User: The target is a LuxR-like autoinducer-binding domain protein from Paracoccaceae: MGTGNKAQLDAILSELGELCDTGYALALHIRFTRPGLLFRTYAQDWIDHYSEMGMMLRDPVVVWGFHHTGSVLWKDLEDPDGILAEAAQHGIRNGLTCAVGPAGDRSISGFTRSAGPFSPTEIEKMHAITQRLHELSADLIPAQS

The starting design is a 72-residue minibinder: NLAEFFKLAKGMSPEELIKFVEKEAEEFKRNAEFLERMFGGSPGSSSAKDQIEWYLNFLKELLKYLLKERQQ

Predicted structure:
């Protein structure tokens, strides 16, 4: 098992905390609807609310990530059920989503911060980080998961 | 992906959908203790209990949505 990969993963998760002061979410190696790994640093009241309301089906970030790879700013997504608007009410703003991996093994990230939208250079960095997390975590998920 | 999942689910009876969702829940629960051991100290991690609760709530909404589609 890749114990060195776990340490590198944790270092990246810590770096992301500094880059994303209002939080991030990582759903890594999604099989059907089930993420292999899930990390979330958004405010706990938002995390609890999102889970209690089962927002995943209506979350445009998730829908986009299942249909695309690449990156998209949350401001460029249609939000018909107001999921992203509600996140903004909890201070979760200036979002960026990256999606990597093949359709049957997708990893989807959400990055937010208070300082304004991610620039094109920053988007490229966050996409590369998402790809690296996808690669590092492949050996950390239980066999047959 | 999600689109392929909905295509597969469209061909299932309500009984098959319930069984499929129960299988997904069992798989997630089975792995929860291992994942908690591996990532319990990682930034952004949550307990097995919290992850199971999140996924079960999602599955409840998913099953409700899929069964509503069958009521025509």
């Amino acid at each position: 098992m890749g114990t060195g990969n776990k340490a590198q993963l944790d270092a990246i998760l810590s770096e992301l905390g500094e880059l994303c002061d209002t939080g991030y979410a990582l759903a890594l190696h999604i099989r059907f609807t089930r993420p292999g790994l899930l990390f979330r640093t958004y405010a706990q009241d938002w995390i609890d609310h999102y889970s209690e309301m089962g927002m995943m089906l209506r979350d445009p970030v998730v829908v986009w990530g299942f249909h695309h790879t690449g990156s998209v700013l949350w401001k460029d997504l249609e939000d018909p059920d107001g999921i992203l608007a509600e996140a903004a009410q909890h201070g979760i703003r200036n979002g960026l989503t990256c999606a990597v991996g093949p359709a049957g093994d997708r990893s989807i990230s959400g990055f937010t911060r208070s300082a304004g939208p991610f620039s094109p250079t920053e988007i490229e960095k966050m996409h590369a980080i998402t790809q690296r997390l996808h690669e590092l975590s492949a050996d950390l998920i239980p066999a047959q998961s | 992906n999600l689109a392929e999942f909905f295509k597969l689910a469209k061909g299932m009876s309500p009984e098959e959908l319930i069984k499929f969702v129960e299988k997904e829940a069992e798989e997630f629960k089975r792995n929860a203790e291992f994942l908690e051991r591996m990532f319990g100290g990682s930034p952004g991690s949550s307990s097995a209990k919290d992850q199971i609760e999140w996924y079960l709530n999602f599955l409840k909404e998913l099953l409700k949505y899929l069964l509503k589609e069958r009521q025509q």

Where do they meet?

Expert: The site centres on the target strand from Arg34 to Arg40. The binder's second helix covers target Arg34, Leu37 and Pro142, the following loop makes a backbone hydrogen bond with target Arg40, and the third helix lies against target Thr33, Ser51, Met56 and Leu57. All structures and binding effects here are computed, not measured.

User: What does Leu8→Val do to the binder?

Expert: Predicted affinity is essentially unchanged. Neither side chain at this first-helix position keeps contact with the target. The starting design remains the incumbent, the best so far, on which each step builds.

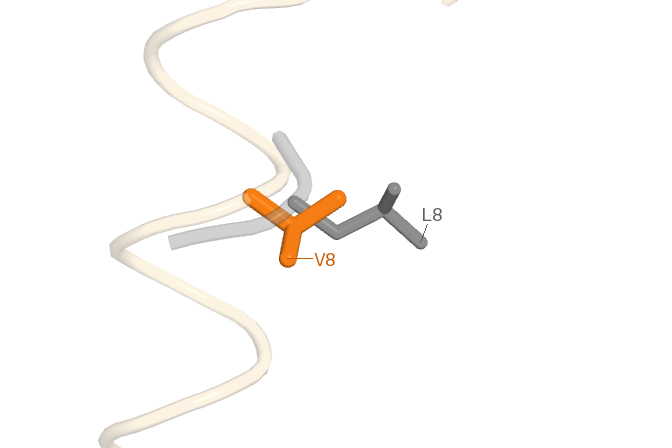
Leu8→Val, with the old side chain gray and the new orange; target residues, blue in close-ups, are too distant to appear. Throughout, dashed lines are the polar contacts of just the one model drawn; the description keeps to bonds found in a majority of the models.

User: And Ser46→Lys?

Expert: It is predicted to bind more tightly and becomes the incumbent. In the binder's loop, serine only grazes target Arg40, whereas lysine lies along it and hydrogen-bonds to its backbone and to target Gln44. The longer reach probably helps. Binder Ser45 and Gln51 also gain contacts.

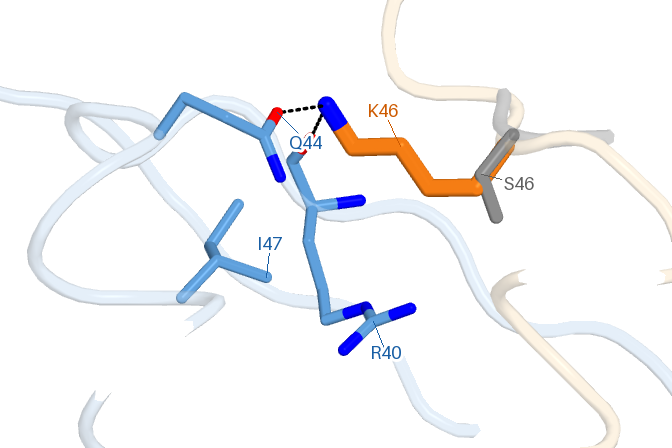
Ser46→Lys beside target Arg40, Gln44 and Ile47.

User: What about Gln51→Val/Tyr55→Glu?

Expert: Predicted affinity falls sharply, so the pair is dropped. In the third helix, valine touches target Arg34 but loses glutamine's hydrogen bonds to target Leu38 and Arg40. Glutamate keeps tyrosine's partners and adds a salt bridge to target Arg34, while binder Lys46 lets go of target Arg40. The lost strand bonds may be responsible, though neither substitution is isolated.

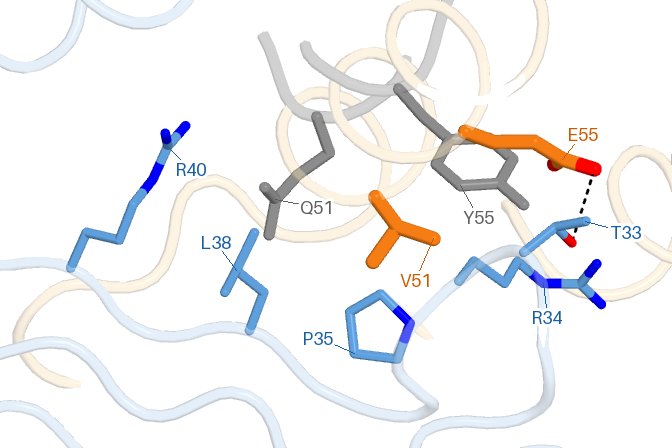
Gln51→Val/Tyr55→Glu with target Thr33, Arg34, Leu38 and Arg40.

User: How does Ser45→Met/Gln51→Asn fare?

Expert: This is a better predicted binder, and both substitutions carry forward. Methionine, like serine, rests against target Phe39. Asparagine keeps the hydrogen bond to target Arg40 but leaves target Leu38, and binder Lys46 loses its backbone bond. A larger nonpolar side chain may suit the aromatic ring, but the credit cannot be divided.

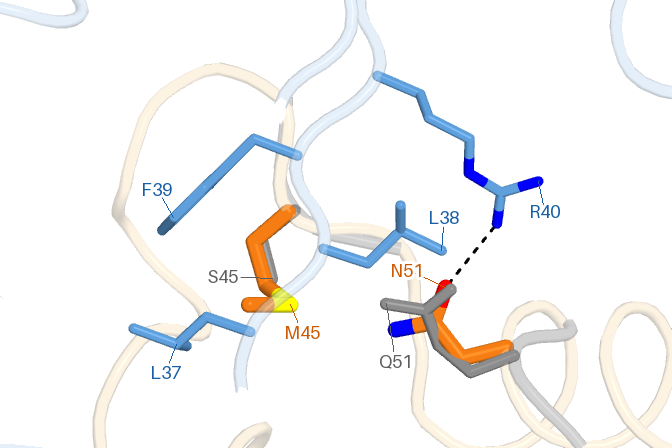
Ser45→Met/Gln51→Asn along target Leu37, Leu38, Phe39 and Arg40.

User: What happens with Lys46→Ser?

Expert: The reversal is predicted to diminish binding, so lysine stays. Serine loses the hydrogen bond to target Gln44 and most contact with target Arg40, again suggesting that reach matters.

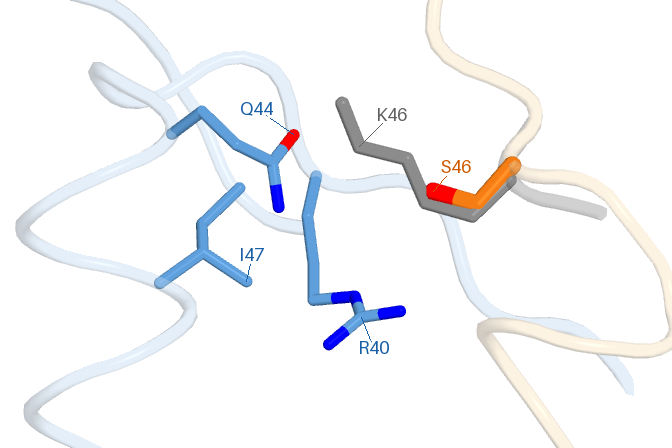
Lys46→Ser beside target Arg40, Gln44 and Ile47.

User: And Phe39→Tyr/Trp54→Met?

Expert: Predicted binding is about level, and the incumbent stands. Tyrosine adds a hydrogen bond to the backbone of target Leu140 but loses target Phe39. Methionine trades tryptophan's contacts with target Pro35, Leu38 and Met56 for target Ser51. Gains and losses may cancel.

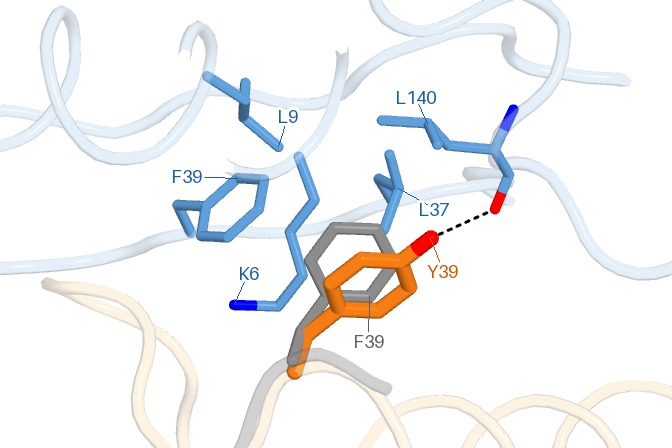
Phe39→Tyr among target Lys6, Leu37, Phe39 and Leu140.

User: What of Lys46→Gln/Asp50→Glu?

Expert: Predicted affinity hardly moves, so neither is kept. Glutamine still hydrogen-bonds to target Gln44 and also reaches target Ile47 and the Arg40 backbone, suggesting that a positive charge is dispensable. Either acid at binder position 50 only skims the target.

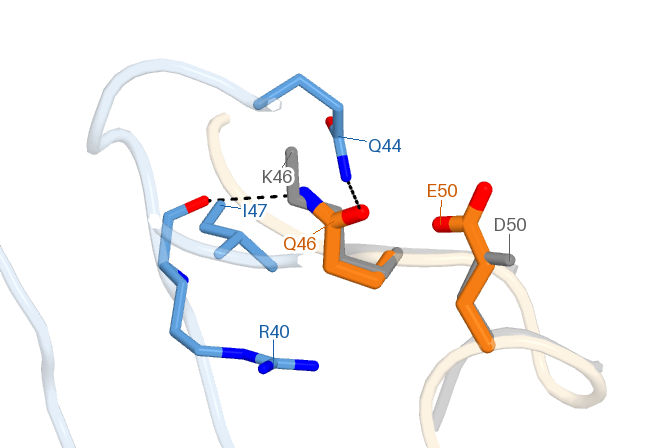
Lys46→Gln/Asp50→Glu near target Arg40, Gln44 and Ile47.

User: Suppose the step is Pro43→Leu/Asn51→Glu?

Expert: It is a comparable predicted binder and is set aside. Leucine extends proline's contact with target Leu13 to target Tyr24 and Thr41, and glutamate turns the hydrogen bond with target Arg40 into a salt bridge. The contacts do not explain why no gain follows.

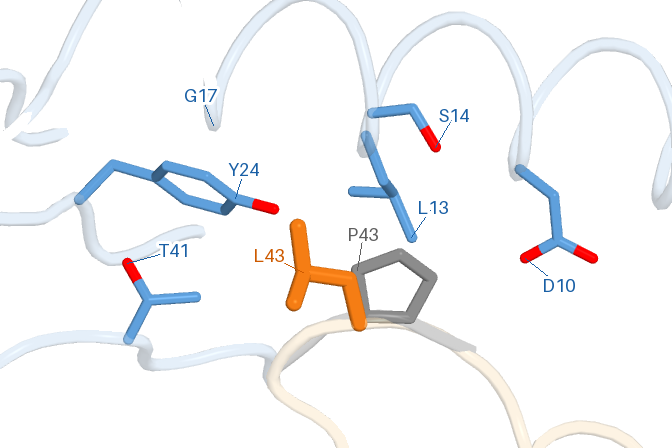
Pro43→Leu with target Leu13, Tyr24 and Thr41.

User: And Asn57→Gln?

Expert: Predicted binding holds steady, and asparagine stays. Its hydrogen bond from the third helix to target Ser51 gives way to glancing contact, so that bond probably contributes little.

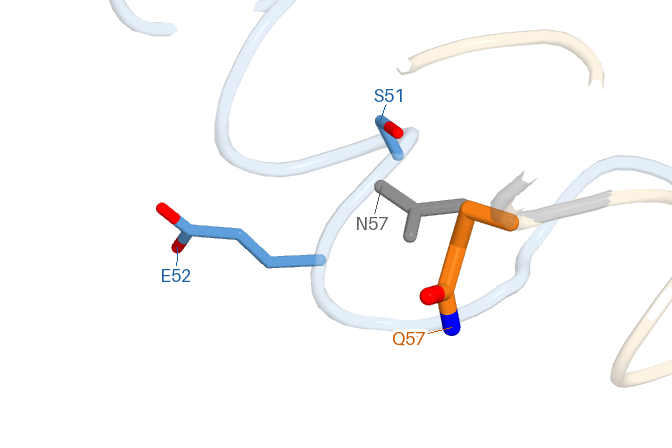
Asn57→Gln beside target Ser51 and Glu52.

User: What does Phe34→Met do?

Expert: It leaves predicted affinity much the same and is not adopted. Both side chains lean from the second helix onto target Pro142, which apparently needs no aromatic partner.

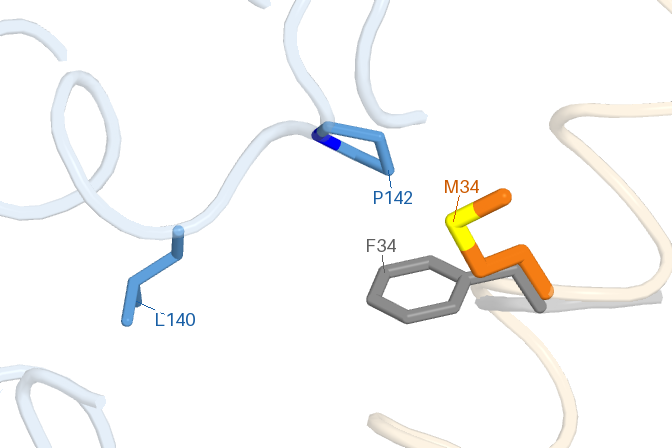
Phe34→Met near target Leu140 and Pro142.

User: How about Asn31→Leu/Trp54→Phe?

Expert: Predicted affinity rises, making this the incumbent. In the second helix, leucine exchanges a hydrogen bond to target Gln144 for packing against target Arg34, Gly36 and Pro142. In the third, phenylalanine leaves target Pro35, keeps target Leu38 and Met56, and adds target Arg40, Tyr50 and Ser51, with a backbone hydrogen bond to that serine. Better nonpolar fit at either position could explain the gain.

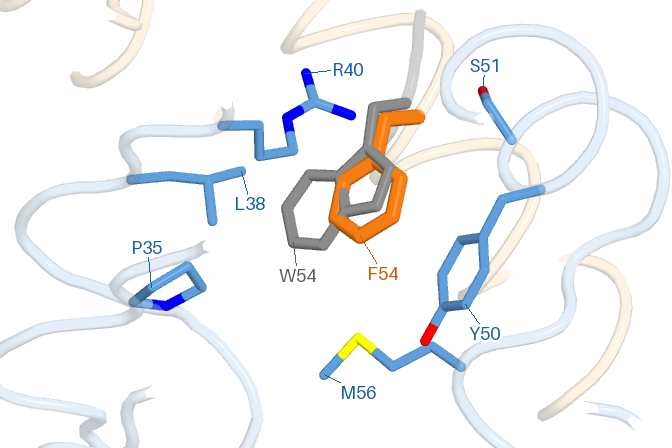
Trp54→Phe among target Leu38, Arg40, Tyr50, Ser51 and Met56.

User: And Leu8→Val/Phe34→Trp?

Expert: Predicted binding is similar, so the incumbent remains. Binder position 8 still has no lasting contact. Tryptophan spreads beyond target Pro142 to target Met1 and Ile141, without evident benefit.

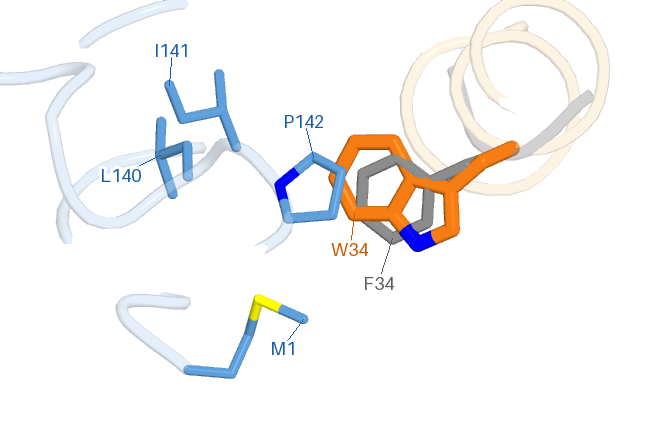
Phe34→Trp with target Met1, Ile141 and Pro142.

User: What follows from Asn57→Gly?

Expert: Predicted affinity scarcely shifts, and glycine is not retained. The contacts with target Ser51 vanish and binder Glu61 leaves target Gly54, while binder Tyr55 gains a hydrogen bond to the backbone of target Arg34. Asparagine again looks dispensable.

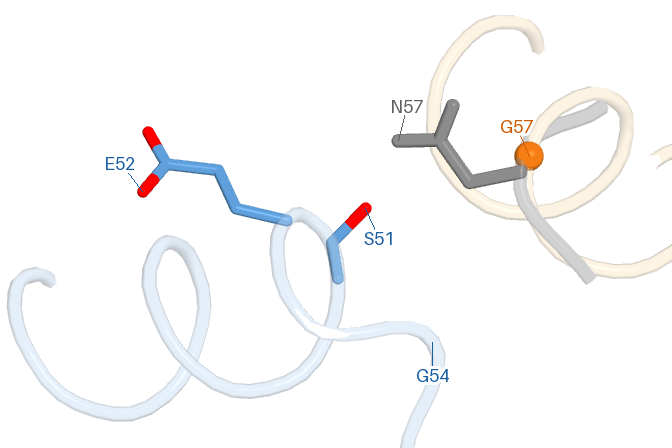
Asn57→Gly near target Ser51, Glu52 and Gly54.

User: And Phe28→Tyr/Phe34→Trp?

Expert: This is an equivalent predicted binder, leaving the incumbent in place. In the second helix, tyrosine keeps target Arg34 but loses target Pro35, and tryptophan meets only target Pro142, as phenylalanine does.

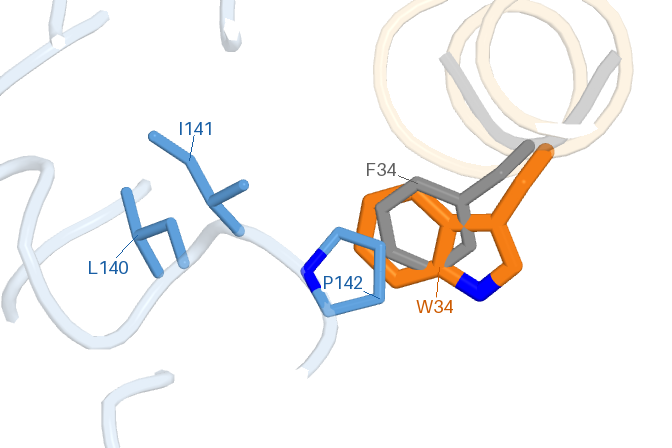
Phe34→Trp beside target Leu140, Ile141 and Pro142.

User: What about Glu24→Asn/Phe58→Leu?

Expert: It is predicted to bind far more weakly and is discarded. In the incumbent, Glu24 forms a salt bridge with target Arg34, and Phe58 nestles against target Thr33, Met56 and Leu57. The variant cannot be placed reliably on the target, so its contacts are unknown. Losing the charge, the ring or both could be the cause.

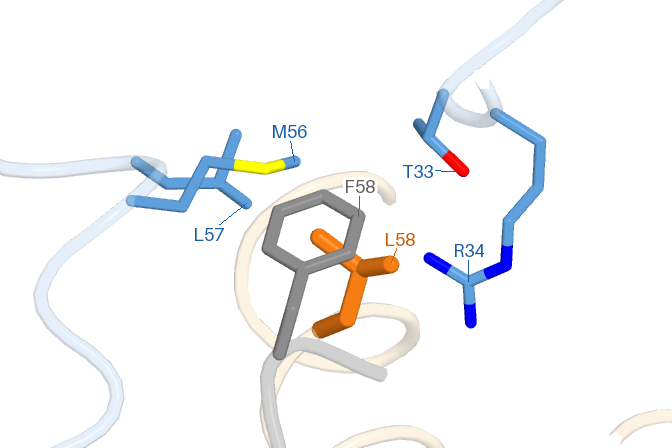
Phe58→Leu with target Thr33, Arg34, Met56 and Leu57.

User: How does Lys46→Asn/Glu61→Ser compare?

Expert: Predicted affinity stays roughly even, and neither carries forward. Asparagine loses target Gln44 but remains against target Arg40 and hydrogen-bonds to its backbone. In the third helix, serine only brushes target Gly54, where glutamate makes firmer contact.

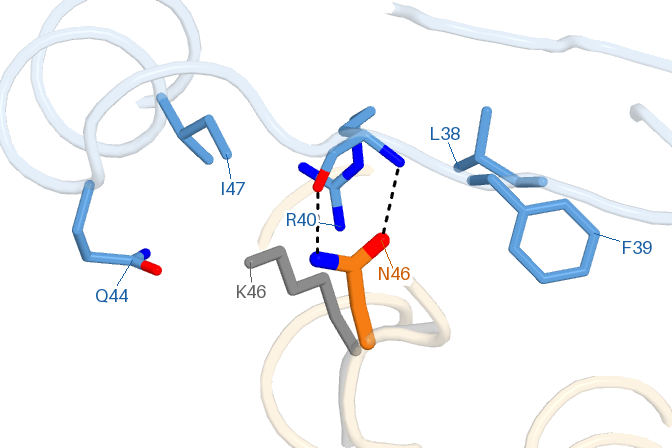
Lys46→Asn near target Arg40, Gln44 and Ile47.

User: And Glu24→Pro/Phe39→Val?

Expert: This is a much poorer predicted binder and is rejected, with no trustworthy model of its complex. Proline removes the charge that pairs with target Arg34 and may distort the second helix. Valine is probably too small to span phenylalanine's patch of target Lys6, Leu9, Leu37, Phe39 and Leu140. Either could account for the fall.

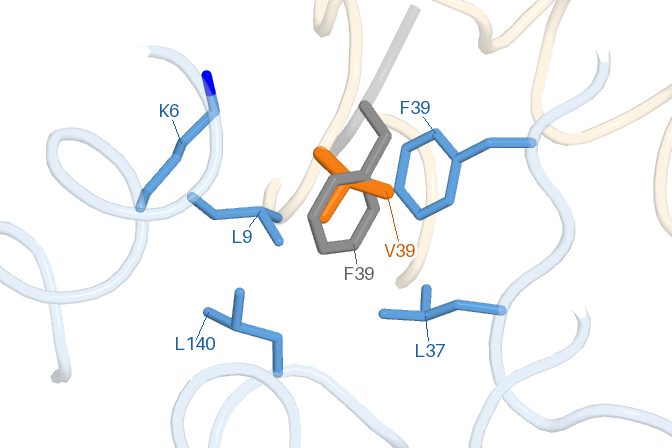
Phe39→Val among target Lys6, Leu9, Leu37, Phe39 and Leu140.

User: Which design is best overall?

Expert: The one carrying Asn31→Leu/Ser45→Met/Ser46→Lys/Gln51→Asn/Trp54→Phe, predicted to bind far more tightly than the start, with a confidently modelled interface: NLAEFFKLAKGMSPEELIKFVEKEAEEFKRLAEFLERMFGGSPGMKSAKDNIEFYLNFLKELLKYLLKERQQ

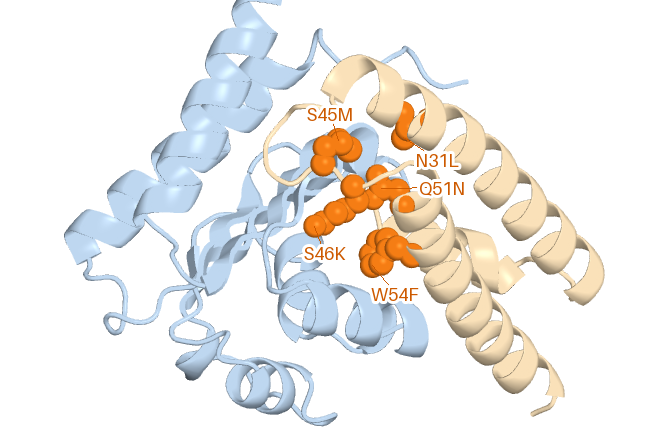
The final complex, with the target pale blue, the binder pale orange and side chains that differ from the start as orange spheres.

User: What does this target want from a binder?

Expert: The predictions favor hydrogen bonds around target Arg40, flanked by nonpolar packing. On the binder, that means the Gly44 backbone bond, a polar side chain longer than serine at 46, and a partner for that arginine at 51, such as asparagine or glutamate. Leu31, Met45 and Phe54 supply packing, although each arrives in a paired step.

They also favor keeping the binder's acidic Glu24 opposite target Arg34, and aromatic rings at binder positions 39, 55 and 58. The combinations to avoid remove that acid while shrinking 39 or 58, or pair valine at 51 with glutamate at 55; individual blame remains uncertain. Binder positions 8, 34 and 57 tolerate the substitutions tried, and extra contacts alone do not ensure higher predicted affinity.